Scientist: The target is a PadR family transcriptional regulator from Blautia.
Target sequence: MPKYCEKYKKGSLEMLFLKLLSEGDFYGYELAKLFNHLSDNVITLSAGNMYPTLYKLEEKGYIRSYEKTVGKRMKRVYYHLTEEGRKELQEMLEDYERVVNATNAILNFRKEELKEMIL
Starting binder: DELLDLARYNASEAARLFFRAYDEGASEEELDEYRRAFREARRRFPDEEEFDVPEVDDLLADMDFAIAARRRQ

Structure prediction before any mutation:
Amino acid sequence: MPKYCEKYKKGSLEMLFLKLLSEGDFYGYELAKLFNHLSDNVITLSAGNMYPTLYKLEEKGYIRSYEKTVGKRMKRVYYHLTEEGRKELQEMLEDYERVVNATNAILNFRKEELKEMIL
Amino acid sequence: DELLDLARYNASEAARLFFRAYDEGASEEELDEYRRAFREARRRFPDEEEFDVPEVDDLLADMDFAIAARRRQ
């Protein structure tokens, strides 16, 4: 089992939930299955991680939940991205890209570059 | 009865309520009522139209894990 994947995915779950919900409304189990499938099981979700995160996003006003009847009498709780959530997602994506670029710049640093730096 | 109907017909809502109660510090006895309702629904109605057995099995595993994690604290 990869030792550090849990550490590096921490803090990005809110952004990823908002991203999936920008593509349409889903219920909780669908979201978990999408995470597993799209990430090739690198980012796996449990209900214990998922529902607290969704609850927090709803409290912030970035998503809302609603019940939908499936078939005759089965109900599911679906989630919908609000306009405030859509704006927040855009900011999250921009900041994530900045961190990724900065991280890559440091990871690609070679000591030979010091010879070319002007002090 | 009421919780059994919720687990049977609206597992999403039952799961939301379980994990909210868990986060709010509900007793193990209260949390166990949810687990028993899910197990009973799984035992009695697995072939009912639109009953999602894989979802309920995954939820039960996650509830078991959550309760076990709290016992270790």
Every structure and every change in binding discussed here is a model's calculation, not a laboratory observation.

Scientist: The first variant pairs Glu50Ile with Asp58Glu. Binder Glu50, in a loop, packs against the target's Val70 and Met74 and hydrogen-bonds to the backbone of Gly71. Binder Asp58, in helix 4, packs against and hydrogen-bonds to the target's Tyr29. Is this variant predicted to be better, worse, or the same as the current lead, which is still the starting design?

Colleague: Much worse, by prediction, so the start stays in the lead. The model finds no placement it trusts, leaving no new contacts to read. One likely factor is that isoleucine's side chain cannot hydrogen-bond as Glu50 does. Asp58Glu keeps the charge but is longer, and the pair doesn't show which edit matters more.

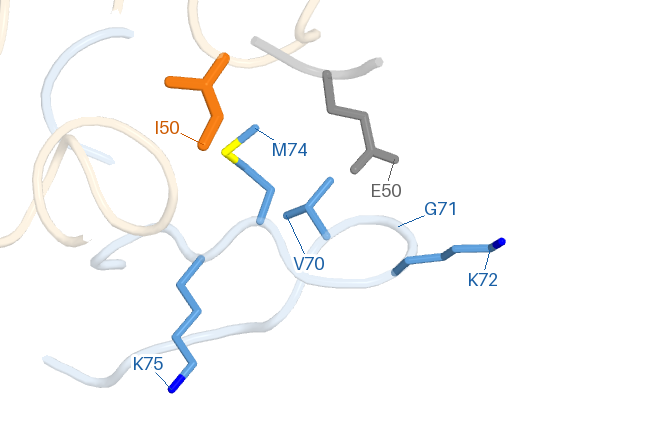
Close-up of Glu50Ile laid onto the earlier design's pose, with the old side chain gray, the new one orange, and target residues including Val70, Gly71 and Met74 in blue. Here and below, any dashes link polar atoms that lie close in one sampled model; only those that persist from model to model count as bonds in the text.

Scientist: Next, Glu49Phe with Glu50Arg. Binder Glu49 only grazes the target's Met74, while its neighbor Glu50 has the contacts you just heard. If these were the only differences from the current lead, would predicted binding remain the same?

Colleague: No, it would decrease sharply, and the lead is unchanged. Again the binder has no reliable computed placement. Glu50 sits near the target's Lys72, Arg73 and Lys75, so a positive arginine there probably meets repulsion. Glu49Phe may contribute too.

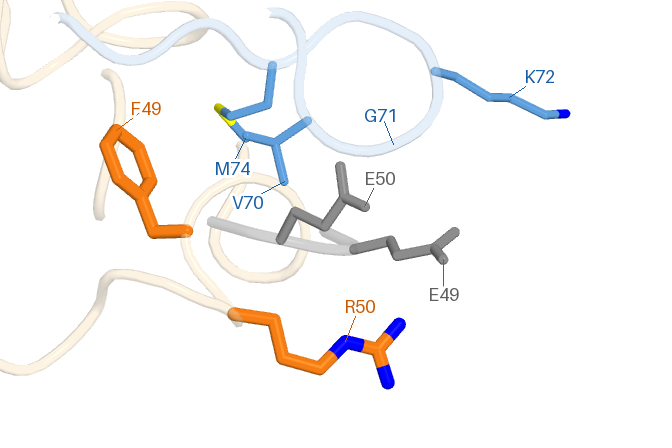
Close-up of Glu50Arg and Glu49Phe laid onto the earlier design's pose, with the target's Val70, Gly71, Lys72 and Met74.

Scientist: Before I put Ala14Gly and Glu28Arg on the order sheet, tell me: do they hurt predicted binding? Ala14 is in helix 2 of the binder and Glu28 in helix 3, and neither has a steady contact with the target.

Colleague: Yes, predicted binding suffers badly, and the start remains the lead. The model loses its trusted placement. Since neither original residue touches the target, the contacts don't explain the drop, nor do they say which edit is responsible.

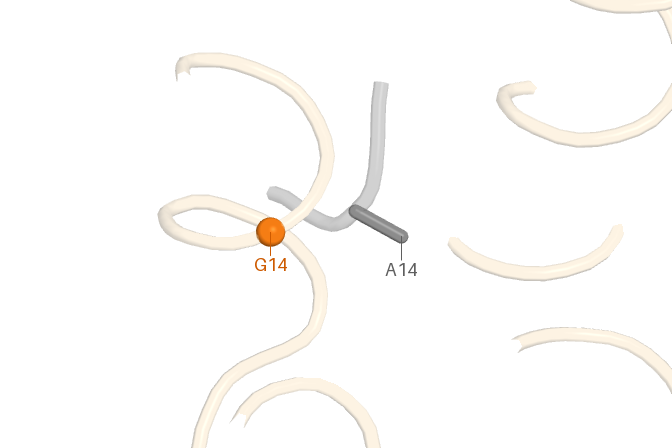
Close-up of Ala14Gly, with no target residue close enough to be drawn.

Scientist: Now Glu13Met with Glu48Phe. Binder Glu13, in helix 2, lies close to the target's Glu67, a pairing of like charges. Glu48, in the loop, has no steady contact. So if I introduce both, does predicted binding go down?

Colleague: Yes, it drops a long way, and the lead stands. No dependable placement comes out of the model. Removing a like-charge pairing might sound helpful, but this result gives that idea no support. The contacts don't reveal why, and either edit could be at fault.

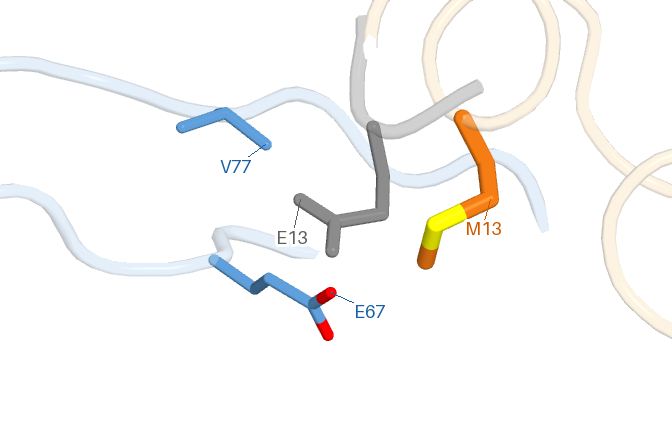
Close-up of Glu13Met laid onto the earlier design's pose, with the target's Glu67 and Val77.

Scientist: What about Ser12Asp with Glu24Arg? Both positions are in helix 2 of the binder. Ser12 packs on the target's Arg76 and Val77, and Glu24 has no steady contact. Does the pair reduce predicted binding?

Colleague: No, it increases it, so this variant becomes the current lead. Asp12 now packs on the target's Gly28 and hydrogen-bonds to Tyr51 through both its side chain and its backbone. Binder Glu50 also gains a hydrogen bond to the backbone of target Lys72. In exchange, Ala15 loses Tyr51 and Arg16 loses Val77. Arg24 still makes no steady contact. Asp12's added hydrogen bonding is a plausible reason, but the edits weren't separated.

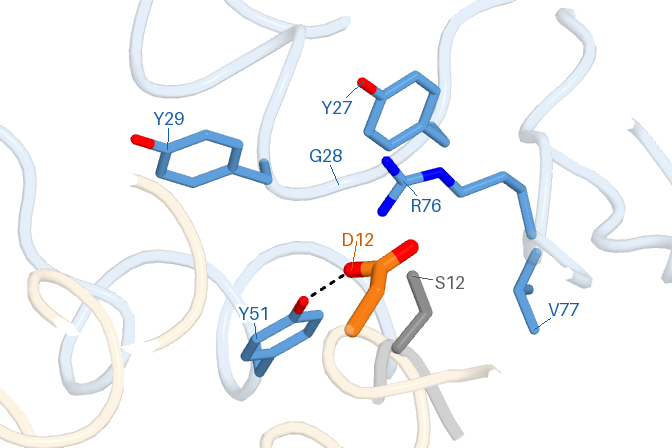
Close-up of Ser12Asp, with target residues including Gly28, Tyr51, Arg76 and Val77.

Scientist: On top of that, Asp23Ser and Pro46Gly. Binder Asp23, in helix 2, just brushes the target's Pro52, and Pro46, in a loop, has no steady contact. Is this variant predicted to be better, worse, or the same as the current lead?

Colleague: Better, according to the model, and it takes over as the lead. Ser23 still just brushes Pro52, and Gly46 touches nothing steadily. The visible change is at binder Asp12, which gives up its hydrogen bonds to Tyr51 for a salt bridge with the target's Arg76 and a hydrogen bond to the backbone of Val77. That pairing of opposite charges may account for the gain, though how these edits lead to it isn't clear.

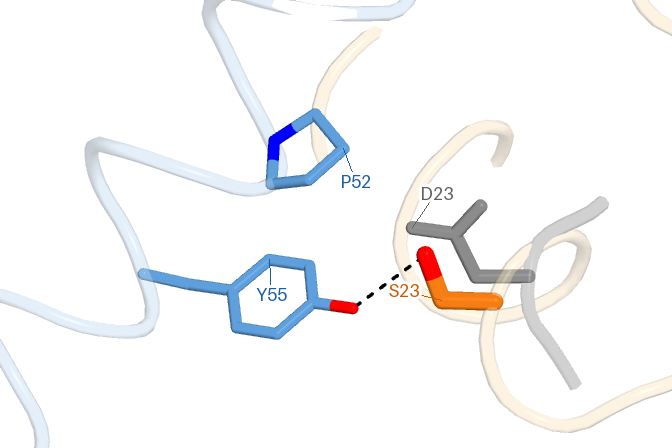
Close-up of Asp23Ser, with the target's Pro52 and Tyr55.

Scientist: Then take Asp12Val with Glu50Gln. Asp12 has the contacts you just described, and Glu50 packs on the target's Gly71 and Met74 and hydrogen-bonds to the backbone of Lys72. If these were the only differences from the current lead, would predicted binding remain the same?

Colleague: No, it would fall dramatically, so the lead is kept. The model can't place this binder with confidence. Valine cannot form the salt bridge to Arg76, which is a likely part of the loss. Glutamine also removes a negative charge beside a positive stretch of the target, so the blame may be shared.

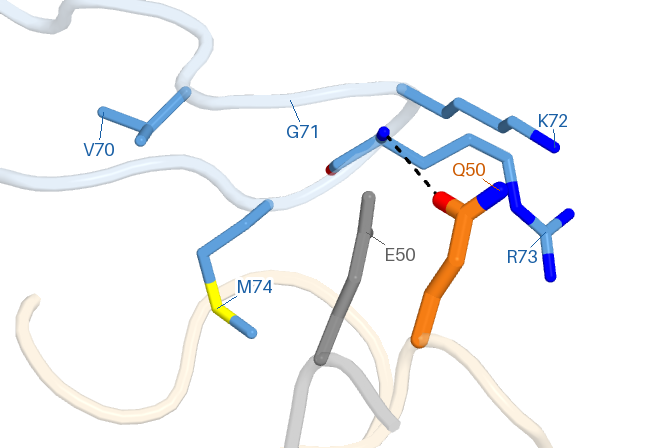
Close-up of Glu50Gln, with target residues including Gly71, Lys72 and Met74.

Scientist: Before Asp5Arg and Ala21Leu go on the order sheet: do they hurt predicted binding? Asp5 is in helix 1 of the binder and Ala21 in helix 2, both without steady target contacts.

Colleague: No, they're essentially neutral in the prediction, and the lead isn't replaced. Both new residues also stay clear of the target. Binder Arg16 picks up a backbone hydrogen bond to the target's Tyr55, with no evident benefit. Little change fits two positions away from the contact surface.

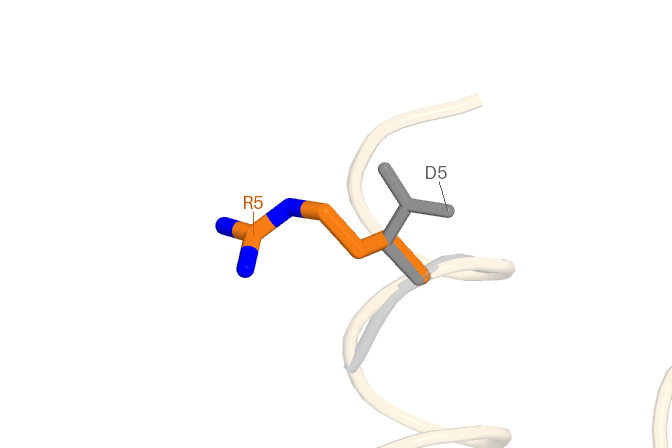
Close-up of Asp5Arg, with no target residue close enough to be drawn.

Scientist: Tyr9Glu and Arg16Asp come next. Binder Tyr9, in helix 1, packs on and hydrogen-bonds to the target's Arg73, and pairs backbone to backbone with Lys75. Binder Arg16, in helix 2, packs on Tyr51 and Val77 and hydrogen-bonds to Ser65 and Tyr79. So if I introduce both, does predicted binding go down?

Colleague: Yes, it plunges, and the lead holds. Glu9 keeps the packing and the backbone pairing but loses the hydrogen bond to Arg73. Asp16 keeps only Tyr51. Aspartate is shorter than arginine and carries the opposite charge, with the target's own Glu58 nearby, so it is probably a poor substitute. The share owed to Tyr9Glu is unknown.

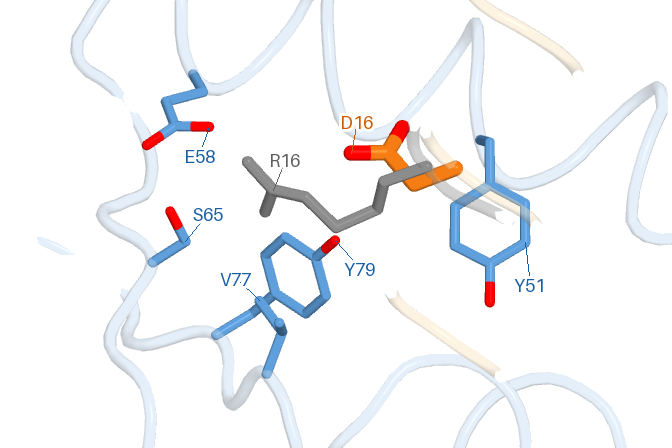
Close-up of Arg16Asp, with target residues including Tyr51, Glu58, Ser65 and Tyr79.

Scientist: Does Tyr9Ile with Glu55Pro reduce predicted binding? Tyr9 has the contacts I just listed, and binder Glu55, in helix 4, packs on the target's Tyr29 and forms a salt bridge with Arg76.

Colleague: Yes, it reduces it severely, and the lead is retained. Ile9 keeps only its packing on Arg73, and Pro55 has no steady contact. Binder Asp12 also loses Arg76. The new side chains can offer neither the hydrogen bond nor the salt bridge of the old ones, a reasonable explanation for the pair together.

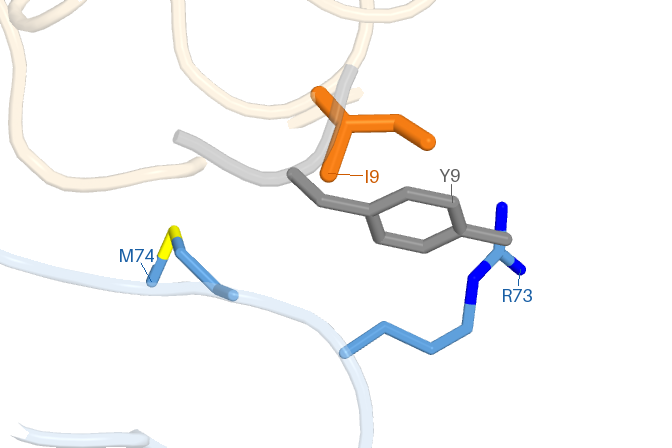
Close-up of Tyr9Ile, with the target's Arg73 and Met74.

Scientist: Here is Ala14Gly again, this time with Ala21Leu. Both binder residues are in helix 2, and neither has a steady target contact. Is the variant predicted to be better, worse, or the same as the current lead?

Colleague: Better, on the model's reckoning, so it becomes the lead. Neither new residue touches the target steadily, and no other contact changes, so the interface doesn't explain the gain. Ala14Gly came with a steep predicted loss beside Glu28Arg, in the starting design, and Ala21Leu was neutral beside Asp5Arg. Neither edit can be credited alone.

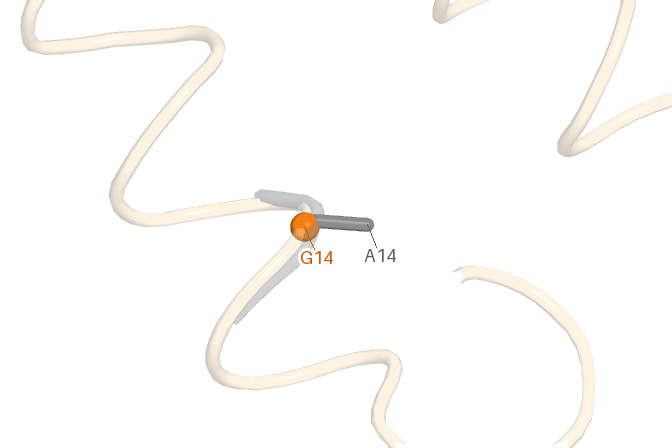
Close-up of Ala14Gly, with no target residue close enough to be drawn.

Scientist: Consider Tyr9Arg with Glu55Ala. Tyr9 still holds the target's Arg73 and Lys75, and Glu55 still holds Tyr29 and Arg76. If these were the only differences from the current lead, would predicted binding remain the same?

Colleague: No, it would decrease by a large amount, leaving the lead in place. Arg9 keeps the packing and the backbone pairing, but it puts a positive charge close to the target's Arg73. Ala55 still packs on Tyr29 but has no charge for Arg76, and binder Asp12 loses its salt bridge there too. Unfavorable charge at one site and missing charge at the other both fit the loss.

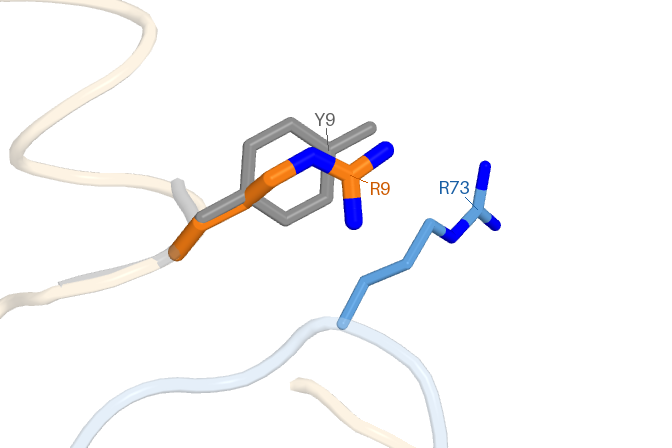
Close-up of Tyr9Arg, with the target's Arg73.

Scientist: Before Asp12Met and Glu50Gln go on the order sheet, do they hurt predicted binding? Asp12 still bridges to the target's Arg76, and Glu50 now hydrogen-bonds to the backbone of both Lys72 and Met74.

Colleague: Yes, predicted binding suffers heavily, and the lead survives. The model offers no placement worth trusting. Methionine, like valine, is uncharged and can't replace the salt bridge. Glu50Gln is present both times, however, so Asp12 can't take all the blame.

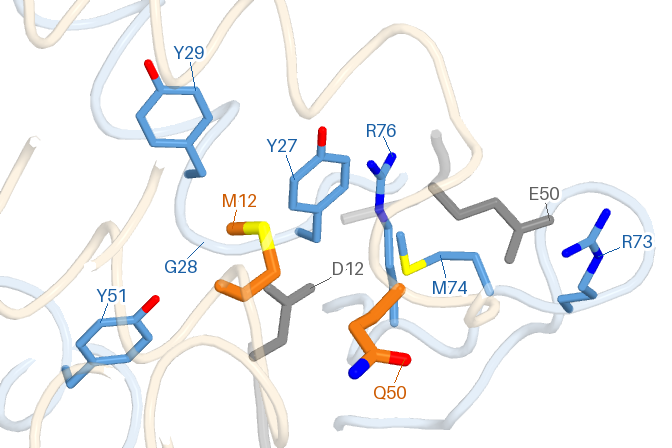
Close-up of Asp12Met and Glu50Gln, with target residues including Tyr51, Met74 and Arg76.

Scientist: Phe19Val with Glu50Asp, then. Binder Phe19, in helix 2, packs on the target's Ala47, Gly48 and Tyr51, and Glu50 is as before. So if I introduce both, does predicted binding go down?

Colleague: No, it holds about steady, which isn't enough to displace the lead. Val19 packs on Ala47, Tyr51 and Pro52, while Asp50 keeps only Met74. Binder Arg16 loses its links to Glu58 and Ser65. Valine is smaller but still hydrophobic, which may be why this patch accepts it.

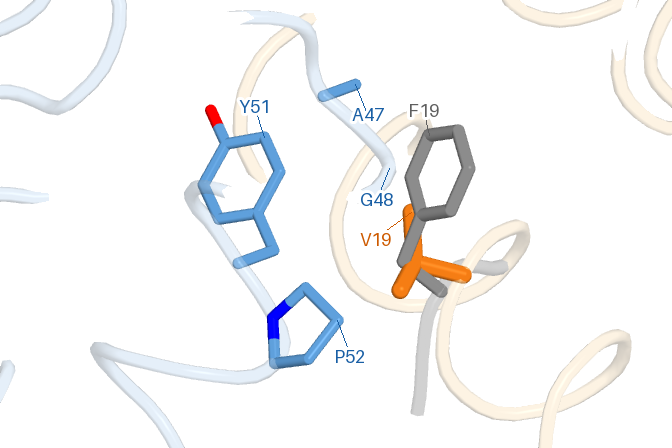
Close-up of Phe19Val, with the target's Ala47, Gly48, Tyr51 and Pro52.

Scientist: Does Arg20Tyr with Glu50Asp reduce predicted binding? Arg20, in helix 2 of the binder, packs on the target's Tyr55.

Colleague: No, predicted binding stays about level, and the lead carries on. Tyr20 still packs on Tyr55, as one aromatic ring plausibly can on another. Asp50 again keeps Met74 and loses its backbone hydrogen bonds, with no clear overall cost.

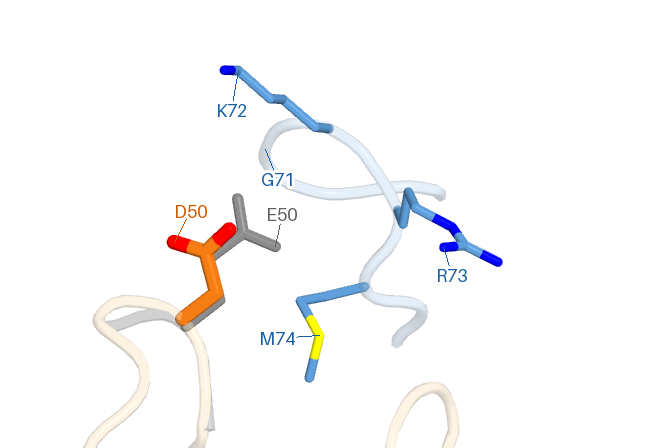
Close-up of Glu50Asp, with the target's Gly71, Lys72, Arg73 and Met74.

Scientist: And Glu50Asp with Glu55Arg? Glu55 still packs on the target's Tyr29 and bridges to Arg76. Is this variant predicted to be better, worse, or the same as the current lead?

Colleague: Far worse, as modelled, so the lead is untouched. Arg55 still packs on Tyr29 but now sits close to Arg76, positive beside positive. Binder Asp12 and Asp52 both lose their salt bridges to Arg76. Glu50Asp was tolerated in two other pairs, so Glu55Arg is the likelier cause, through charge repulsion.

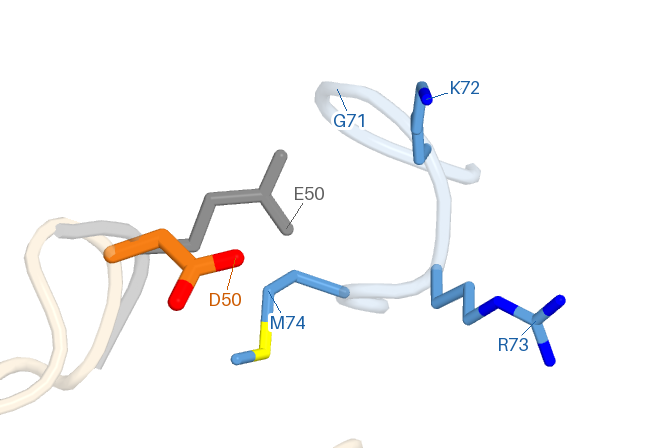
Close-up of Glu50Asp, with the target's Gly71, Lys72, Arg73 and Met74.

Scientist: So which design finishes on top?

Colleague: The one carrying Ser12Asp, Glu24Arg, Asp23Ser, Pro46Gly, Ala14Gly and Ala21Leu. It is predicted to bind far better than the start.
Final design: DELLDLARYNADEGARLFFRLYSRGASEEELDEYRRAFREARRRFGDEEEFDVPEVDDLLADMDFAIAARRRQ

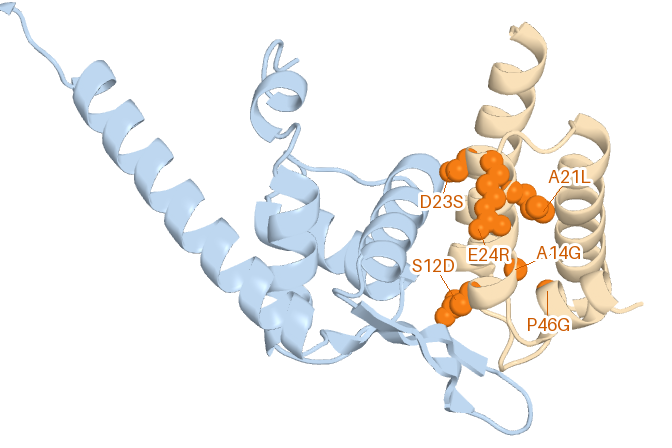
The whole final complex, with the target pale blue, the binder pale orange, and the side chains that differ from the start as orange spheres.

Scientist: What does this target want from a binder?

Colleague: Above all, the predictions favor negative charge around the target's Arg76. Binder Asp12, Asp52 and Glu55 all bridge to it in the final design. Proline, alanine and arginine at 55 all came with large predicted losses, as did valine and methionine at 12, though always alongside another edit.

At position 9, the predictions favor tyrosine, which packs on and hydrogen-bonds to Arg73. Glutamate, isoleucine and arginine there all appeared in failing pairs. At 16, they favor a long, positive arginine reaching Glu58, Ser65 and Tyr79; aspartate was tried only beside Tyr9Glu.

Position 50 favors a short acidic side chain near the Lys72 to Lys75 stretch. Glutamate is the safe choice and aspartate seems tolerated, while isoleucine, arginine and glutamine appeared only in losing pairs. Position 19 wants a hydrophobic residue against Ala47 and Tyr51, and position 20 one that can pack on Tyr55, whether arginine or tyrosine.

Asp58 on Tyr29 and Asp62 on the backbone of Ala47 are worth keeping, though the first was tested only in a pair and the second not at all. The main things to avoid are positive charge facing Arg73 or Arg76, and swaps that strip out charged contacts. Positions off the interface still need care: some of those edits came with gains or losses that the contacts can't explain.